Interviewer: What is the target, and where does the antibody sit?

Designer: It is a bacterial DUF4180 domain-containing protein, and the site spans two helical stretches and nearby loops. Every structure and binding change here is computed, not measured.

Interviewer: The target sequence is: MTDQHTIAPGQFPAAEDLVAEVAGQTVLYYPVDGPALSTEQDALDVIGAAWGARATVVALPAGRMAPEFFELRTRVLGAFIAKFVNYQVPLAVVGDFGAHLAASESLRAFTYETNRGRQFWLLDSLDDLHTKLR

The starting Fv, with heavy (HC) and light (LC) chains each numbered sequentially, is: VH: QVQLVESGGGVVQPGRSLRLSCAASGFTFSSYDMHWVRQAPGKGLEWVAVITGIDGDTYYTDSVKGRFTISRDNSKNTLYLQMNTLRAEDTAVYYCARLPNGADELLGRYEDVWGKGTTVTVSS VL: DIQMTQSPSSLSASVGDRVTITCRASQSIKGLLNWYQQKPGKAPKLLIYAADRLQSGVPSRFSGSGSGTDFTLTISSLQPEDFATYYCQQYTPTSVTFGGGTKVEIK

Predicted starting complex, target first:
């Protein structure tokens, strides 16, 4: 069992996942350290971790995602998040992807639309995530 | 009430095929993952395969990959197992089962449902 | 793949005895572990889910504990109707693994 907090964390954990209660949600914060995430199996492994933590929301650090995730034409993002949608596990990818946004109008448009929903968010900070959950 | 009823078992020679069916009733079949679990005579339970409820993805135990195909017809509330290239070690009682997963915990749904099983015997 | 090692494979006990069955995973499974009871000629039945939560209708003499790799099913006072084989079971979104089973015989 990872650490449980009653206070929302200000940063992602380094090596072990962390679980905290935020606005009535159990949030799993995936660690910064580890191999790049991109595949359908990677998504299912994260969902399994969420099940083990009894998490209702998952936060992934942007730095854990393979660069192809942010390139919509590769379809990596779509395939990855489809698993979270299917298993009804809301997902946030949080951190610095500004270079990807600057380079892709389609990613900017996707980000705007997806951030208006409740299934998948591309956010700059954990503060933004915690504001979304309120 | 919630019920699963298997059919299609029998005695077949090695290398032959069988198709098992499982009729479901009393619950929203299409929203649940459905499993096949087998038990060889005098042996323990062995998971065989799952087909997910929402996206219809399939996963198998290693010993049956490439030979068995799990499928479902949600309009008929029926689960299937197509078993090709049968081997003596496939001899078992085959159970159709609804097994709870982590998503079911969020919904407070922990009820497992099993059929009575159907027997497959693979022998010369 | 995750391997589940269950011990003992069988045991004999008297009515009223405390019975302990263990299950070990080859790697951490973070509480995604269930316990099943199977009586002769019957389909299995879920007893314990999420390592330590009692399924509805199961007598309170059954309990589960453990996390990570080591899990235990305990019957605090064995009853004649508890003659059965017990299986641990772990799962992921893509797989299920049962332990080898523990046959409990009443002396």
């Amino acid at each position: 069992m990872t650490d449980q907090h009653t206070i929302a964390p200000g940063q992602f954990p380094a090596a072990e996942d962390l679980v905290a209660e935020v606005a009535g949600q159990t949030v799993l914060y995936y660690p910064v350290d580890g191999p790049a995430l991109s595949t359908e199996q990677d998504a299912l492994d994260v969902i399994g971790a969420a099940w083990g933590a009894r998490a209702t929301v998952v936060a992934l650090p942007a730095g854990r995602m393979a660069p192809e995730f942010f390139e919509l034409r590769t379809r990596v993002l779509g395939a990855f998040i489809a698993k979270f949608v299917n298993y009804q596990v809301p997902l946030a990818v949080v951190g610095d992807f500004g270079a990807h946004l600057a380079a892709s109008e389609s990613l900017r448009a996707f980000t705007y639309e997806t951030n208006r929903g409740r299934q998948f968010w591309l956010l700059d900070s954990l503060d933004d995530l915690h504001t979304k959950l309120r | 009430q919630v019920q699963l009823v298997e059919s299609g078992g029998g005695v077949v020679q090695p290398g032959r095929s069988l198709r098992l069916s499982c009729a479901a009733s009393g619950f929203t079949f299409s929203s649940y993952d459905m499993h096949w679990v087998r038990q060889a005579p005098g042996k323990g339970l062995e998971w065989v395969a799952v087909i997910t409820g929402i996206d219809g993805d399939t996963y198998y135990t290693d010993s049956v990959k490439g030979r068995f195909t799990i499928s479902r017809d949600n309009s008929k509330n029926t689960l299937y197992l197509q078993m090709n290239t049968l081997r003596a070690e496939d001899t078992a009682v085959y159970y159709c089962a609804r097994l709870p997963n982590g998503a079911d915990e969020l919904l407070g749904r922990y009820e497992d449902v099993w059929g009575k099983g159907t027997t497959v015997t693979v022998s010369s | 793949d995750i391997q589940m090692t269950q011990s003992p494979s069988s045991l004999s006990a008297s009515v009223g005895d405390r019975v302990t069955i263990t299950c070990r995973a080859s790697q951490s499974i973070k509480g995604l572990l269930n316990w099943y009871q199977q009586k002769p000629g019957k389909a299995p039945k879920l007893l314990i889910y999420a390592a330590d939560r009692l399924q509805s209708g199961v007598p309170s003499r059954f309990s589960g504990s453990g996390s990570g790799t080591d899990f235990t099913l305990t019957i605090s006072s064995l009853q004649p109707e508890d003659f059965a084989t017990y299986y641990c079971q772990q799962y992921t979104p893509t797989s299920v693994t049962f332990g080898g089973g523990t046959k409990v015989e009443i002396k």

Taking the best design so far as the reference, does HC I54G with LC R53D make it stick better?

Designer: No, predicted binding is far worse. HC I54 rests against target N86, and LC R53 against target R54 despite their like charges. Aspartate should relieve that repulsion, while glycine removes a packing side chain. The variant has no reliable placement, so the cause stays open.

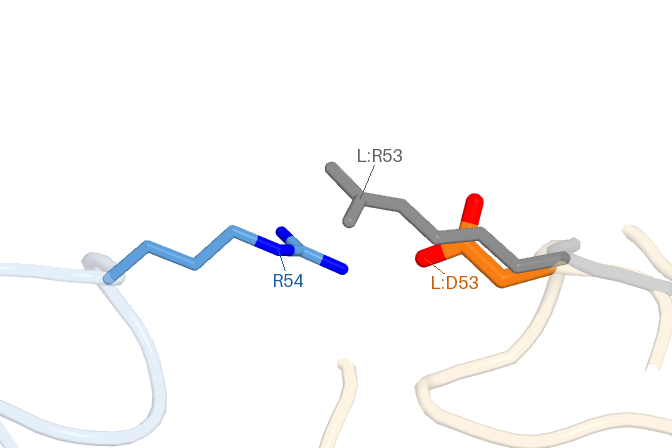
LC R53D beside target R54, overlaid on the reference pose, with the old side chain gray, the new orange and target residues blue. Only one of the repeated predictions is pictured each time, with dashes for its possible hydrogen bonds; the description keeps to bonds found in a majority of the models.

Interviewer: What are LC L32P and LC Y91D likely to do to binding?

Designer: Likely diminish it greatly, with no dependable pose. Both original residues contact target W51, and the leucine also meets target G52. Proline may distort CDR-L1, and aspartate probably suits this nonpolar patch poorly.

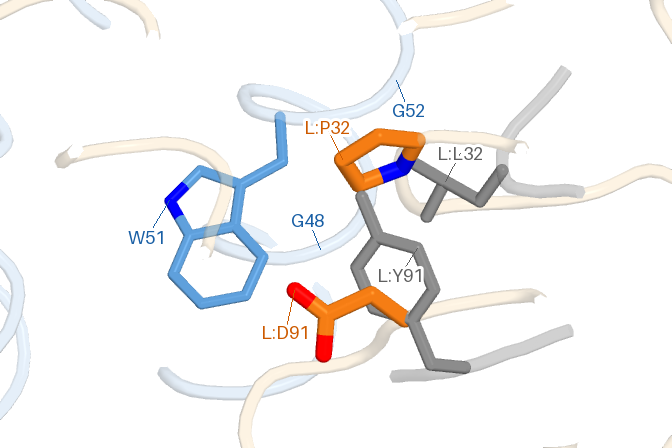
LC L32P and Y91D with target G48, W51 and G52.

Interviewer: Should HC N101D with LC R53P keep, gain or lose binding?

Designer: It is likely to lose heavily. In the reference, HC N101 leans on target W51 and LC R53 on target R54. The new contacts are uncertain, but a charge beside tryptophan or a proline in CDR-L2 could each hurt.

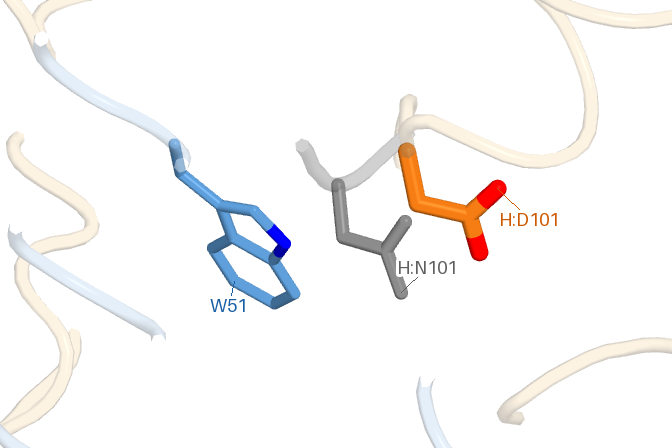
HC N101D near target W51, overlaid on the reference pose.

Interviewer: Do HC I54V and LC L32F make a better or worse binder?

Designer: A far worse one, by prediction, without a settled pose. Valine shortens the side chain against target N86, while phenylalanine may be too bulky where leucine fits against target W51 and G52.

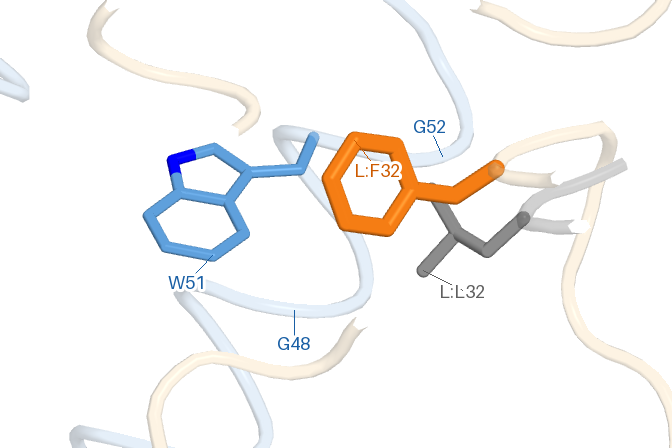
LC L32F with target G48, W51 and G52.

Interviewer: Is the target held more firmly with HC G102P and LC P93V?

Designer: No, much less firmly in the model, and the placement is unclear. LC P93 nestles among target L44, I47, G48, W51 and Y87, whereas HC G102 only grazes target W51. Adding one proline and removing another may reshape both CDR3 loops.

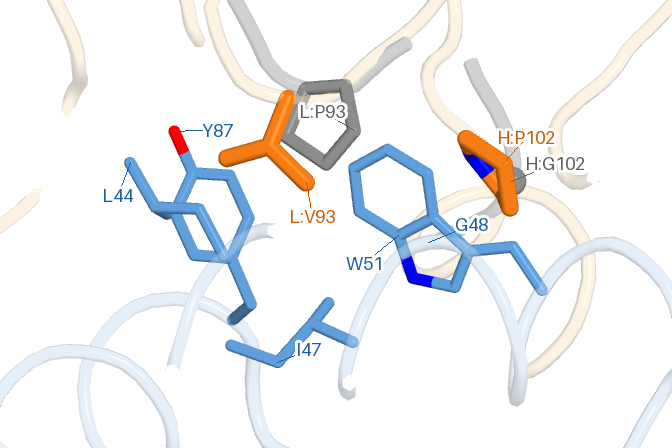
LC P93V and HC G102P with target L44, I47, G48, W51 and Y87.

Interviewer: Do HC L99G and HC E105L improve the grip?

Designer: No, computed binding falls sharply, and no trustworthy pose emerges. Leucine cannot keep the salt bridge from HC E105 to target R54. HC L99 has no consistent target contact, though it may support CDR-H3.

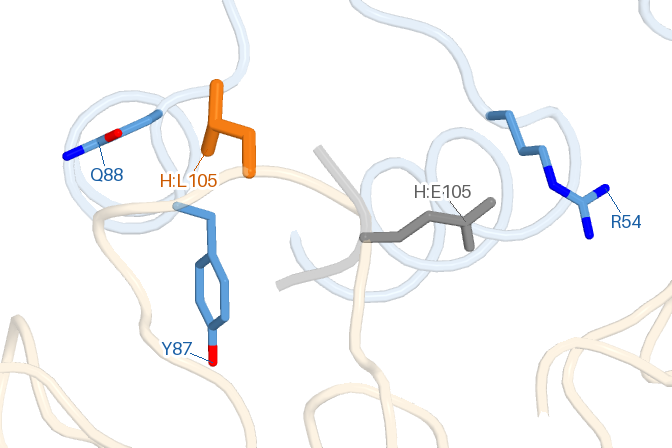
HC E105L with target R54, Y87 and Q88, overlaid on the reference pose.

Interviewer: What should HC I54W and HC G102T do to binding?

Designer: Likely weaken it greatly. Tryptophan may crowd target N86, where isoleucine fits, and threonine may restrict a glycine turn near target W51. Without a reliable pose, both remain guesses.

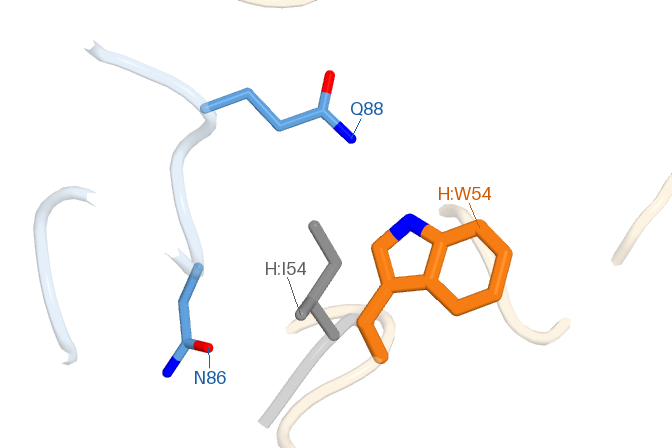
HC I54W with target N86 and Q88, overlaid on the reference pose.

Interviewer: Would you expect HC A103S with LC S95T to keep, gain or lose binding?

Designer: I expect a large gain, and this variant becomes the reference. Alanine merely brushes target W51 and Y87. Serine hydrogen-bonds to that tryptophan and to the tyrosine's backbone, and packs against the tyrosine. Elsewhere, HC L106 gains contact with target R54, while LC A50 loses its backbone hydrogen bond there. LC position 95 has no lasting contact before or after, so serine is the likelier contributor.

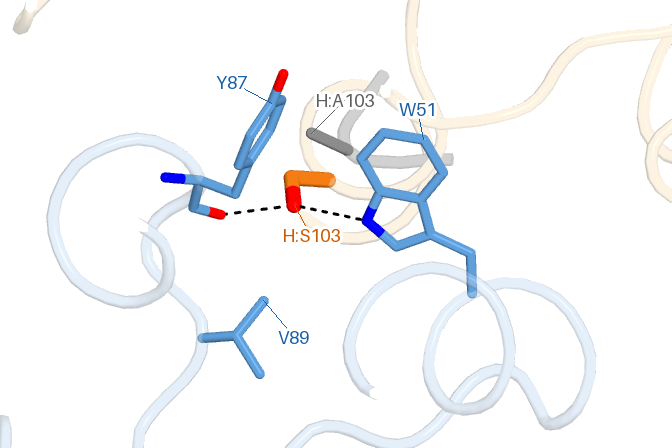
HC A103S with target W51, Y87 and V89.

Interviewer: Is the binder better or worse with HC S31D and HC S103A?

Designer: Predicted to be worse. Restoring alanine removes both hydrogen bonds, and HC L106 loses its packing against target R54. HC position 31 makes no stable contact either way, which again points to the serine hydroxyl without isolating it.

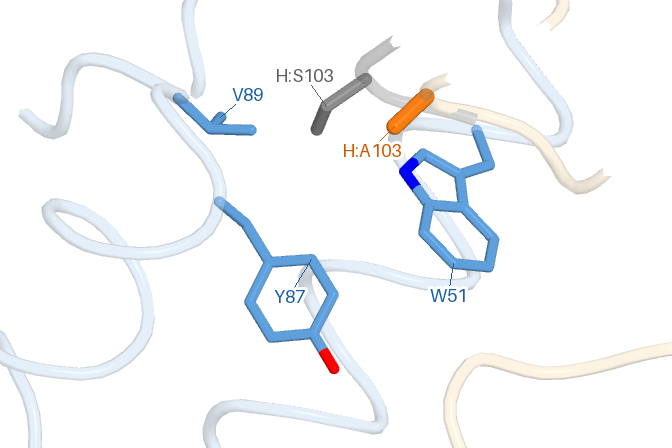
HC S103A with target W51, Y87 and V89.

Interviewer: Do HC S103G and LC T92S hold the target more firmly than the reference?

Designer: No, less firmly, as modelled. Glycine also gives up the serine's hydrogen bonds. LC position 92 only skims target W51 with either residue, so the heavy-chain substitution seems the likelier cause.

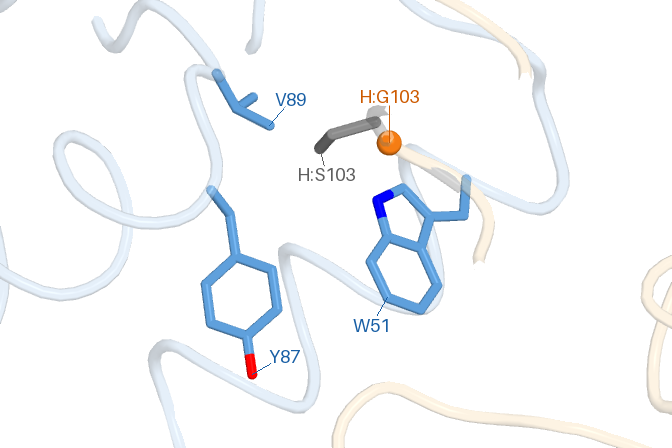
HC S103G with target W51, Y87 and V89.

Interviewer: Does HC L107R with LC T92W make it stick better?

Designer: Yes, predicted binding improves, and both substitutions join the reference. The old residues hardly reach the target. Arginine now lies against target Q88, hydrogen-bonding to its side chain and backbone. Tryptophan covers target D45 and G48 and hydrogen-bonds to that aspartate; the glycine probably leaves room for its ring. HC Y59 also gains a hydrogen bond to target K83.

Together these apparently outweigh losing the LC K30 salt bridge to target D17, LC L32 packing with target G52, and LC Y91 packing with target W51.

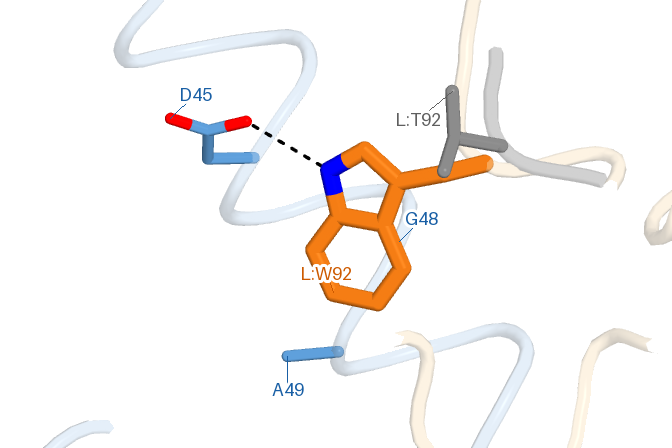
LC T92W with target D45, G48 and A49.

Interviewer: How are HC D33E and LC R53Y likely to affect binding?

Designer: Likely diminish it sharply. Tyrosine replaces the repulsion with a hydrogen bond to target R54, and HC position 33 still just grazes target Y87, so the local contacts don't explain it. The cost may lie elsewhere: HC N101 and S103 lose packing with target Y87, and HC R107 loses a hydrogen bond to target Q88.

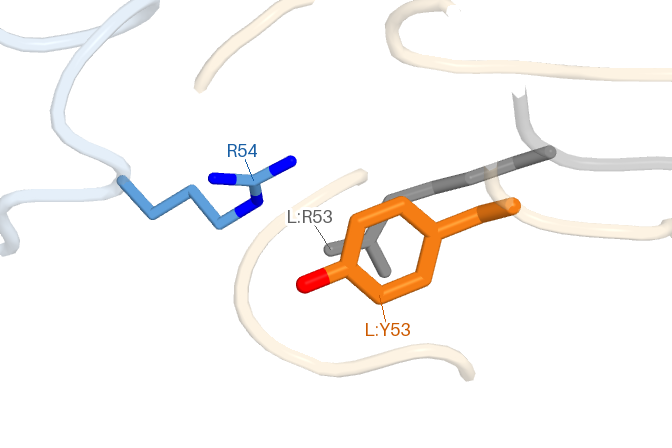
LC R53Y beside target R54.

Interviewer: Does the variant with HC I54L and LC P93V keep, gain or lose binding?

Designer: It is likely to lose a great deal, and has no convincing pose. In the reference, isoleucine contacts target N86 and Q88, and proline fits against target L44, I47, G48 and W51. Both replacements remain hydrophobic, suggesting that shape matters at one or both positions.

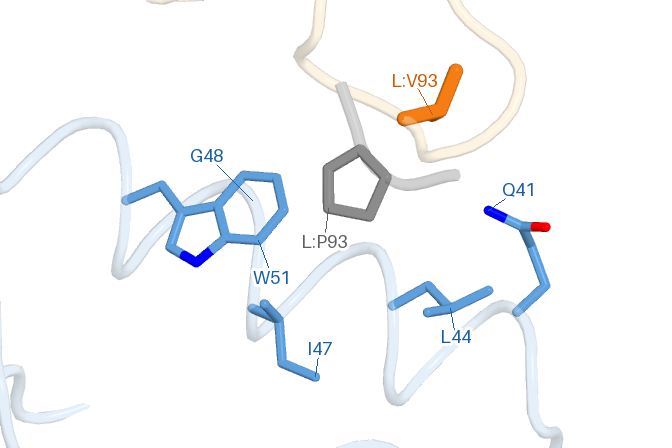
LC P93V with target L44, I47, G48 and W51, overlaid on the reference pose.

Interviewer: Do HC G53A and HC L106F give a better or worse binder?

Designer: Neither; predicted binding is comparable, so the reference stays. Phenylalanine extends leucine's contact with target R54 to target W51, A55 and T56. However, alanine loses glycine's faint touch on target N86, and HC S103 loses packing with target Y87. These effects may cancel.

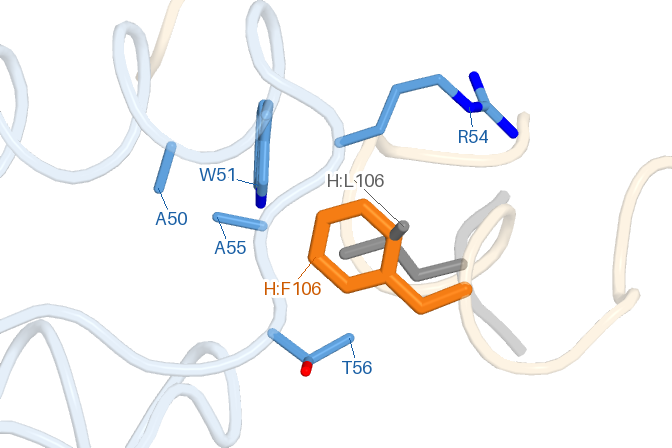
HC L106F with target W51, R54, A55 and T56.

Interviewer: Which design comes out best overall?

Designer: The one carrying HC A103S and L107R with LC T92W and S95T. It has a confidently modelled interface and is predicted to bind far better than the start: VH: QVQLVESGGGVVQPGRSLRLSCAASGFTFSSYDMHWVRQAPGKGLEWVAVITGIDGDTYYTDSVKGRFTISRDNSKNTLYLQMNTLRAEDTAVYYCARLPNGSDELRGRYEDVWGKGTTVTVSS VL: DIQMTQSPSSLSASVGDRVTITCRASQSIKGLLNWYQQKPGKAPKLLIYAADRLQSGVPSRFSGSGSGTDFTLTISSLQPEDFATYYCQQYWPTTVTFGGGTKVEIK

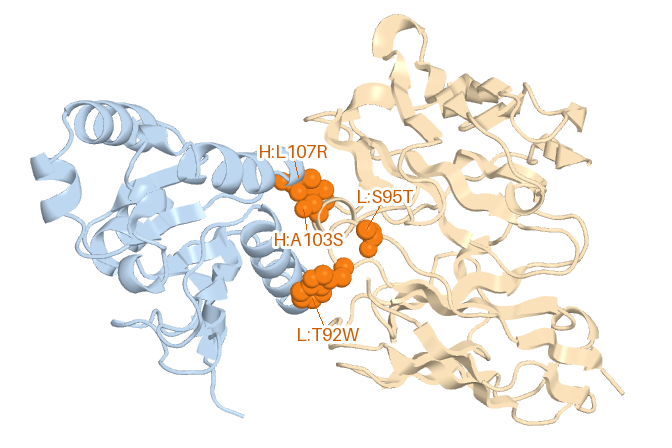
The final complex, with the target pale blue, the binder pale orange and side chains differing from the start as orange spheres.

Interviewer: What does this target want from a binder?

Designer: The predictions favor close packing around target G48 and W51, bordered by hydrogen bonds. That means proline at LC 93, leucine at LC 32 and tryptophan at LC 92, reaching target D45. They favor a small hydroxyl at HC 103 for target W51 and Y87, and a long hydrogen-bond donor at HC 107 for target Q88. HC I54 and D55 cover target N86, while acidic HC D57 and polar HC Y59 engage target K83.

They disfavor variants that remove the HC S103 hydroxyl or replace HC I54, HC G102, LC L32, LC P93 or even the like-charged LC R53. Because every variant pairs two substitutions, each single-position preference remains an inference.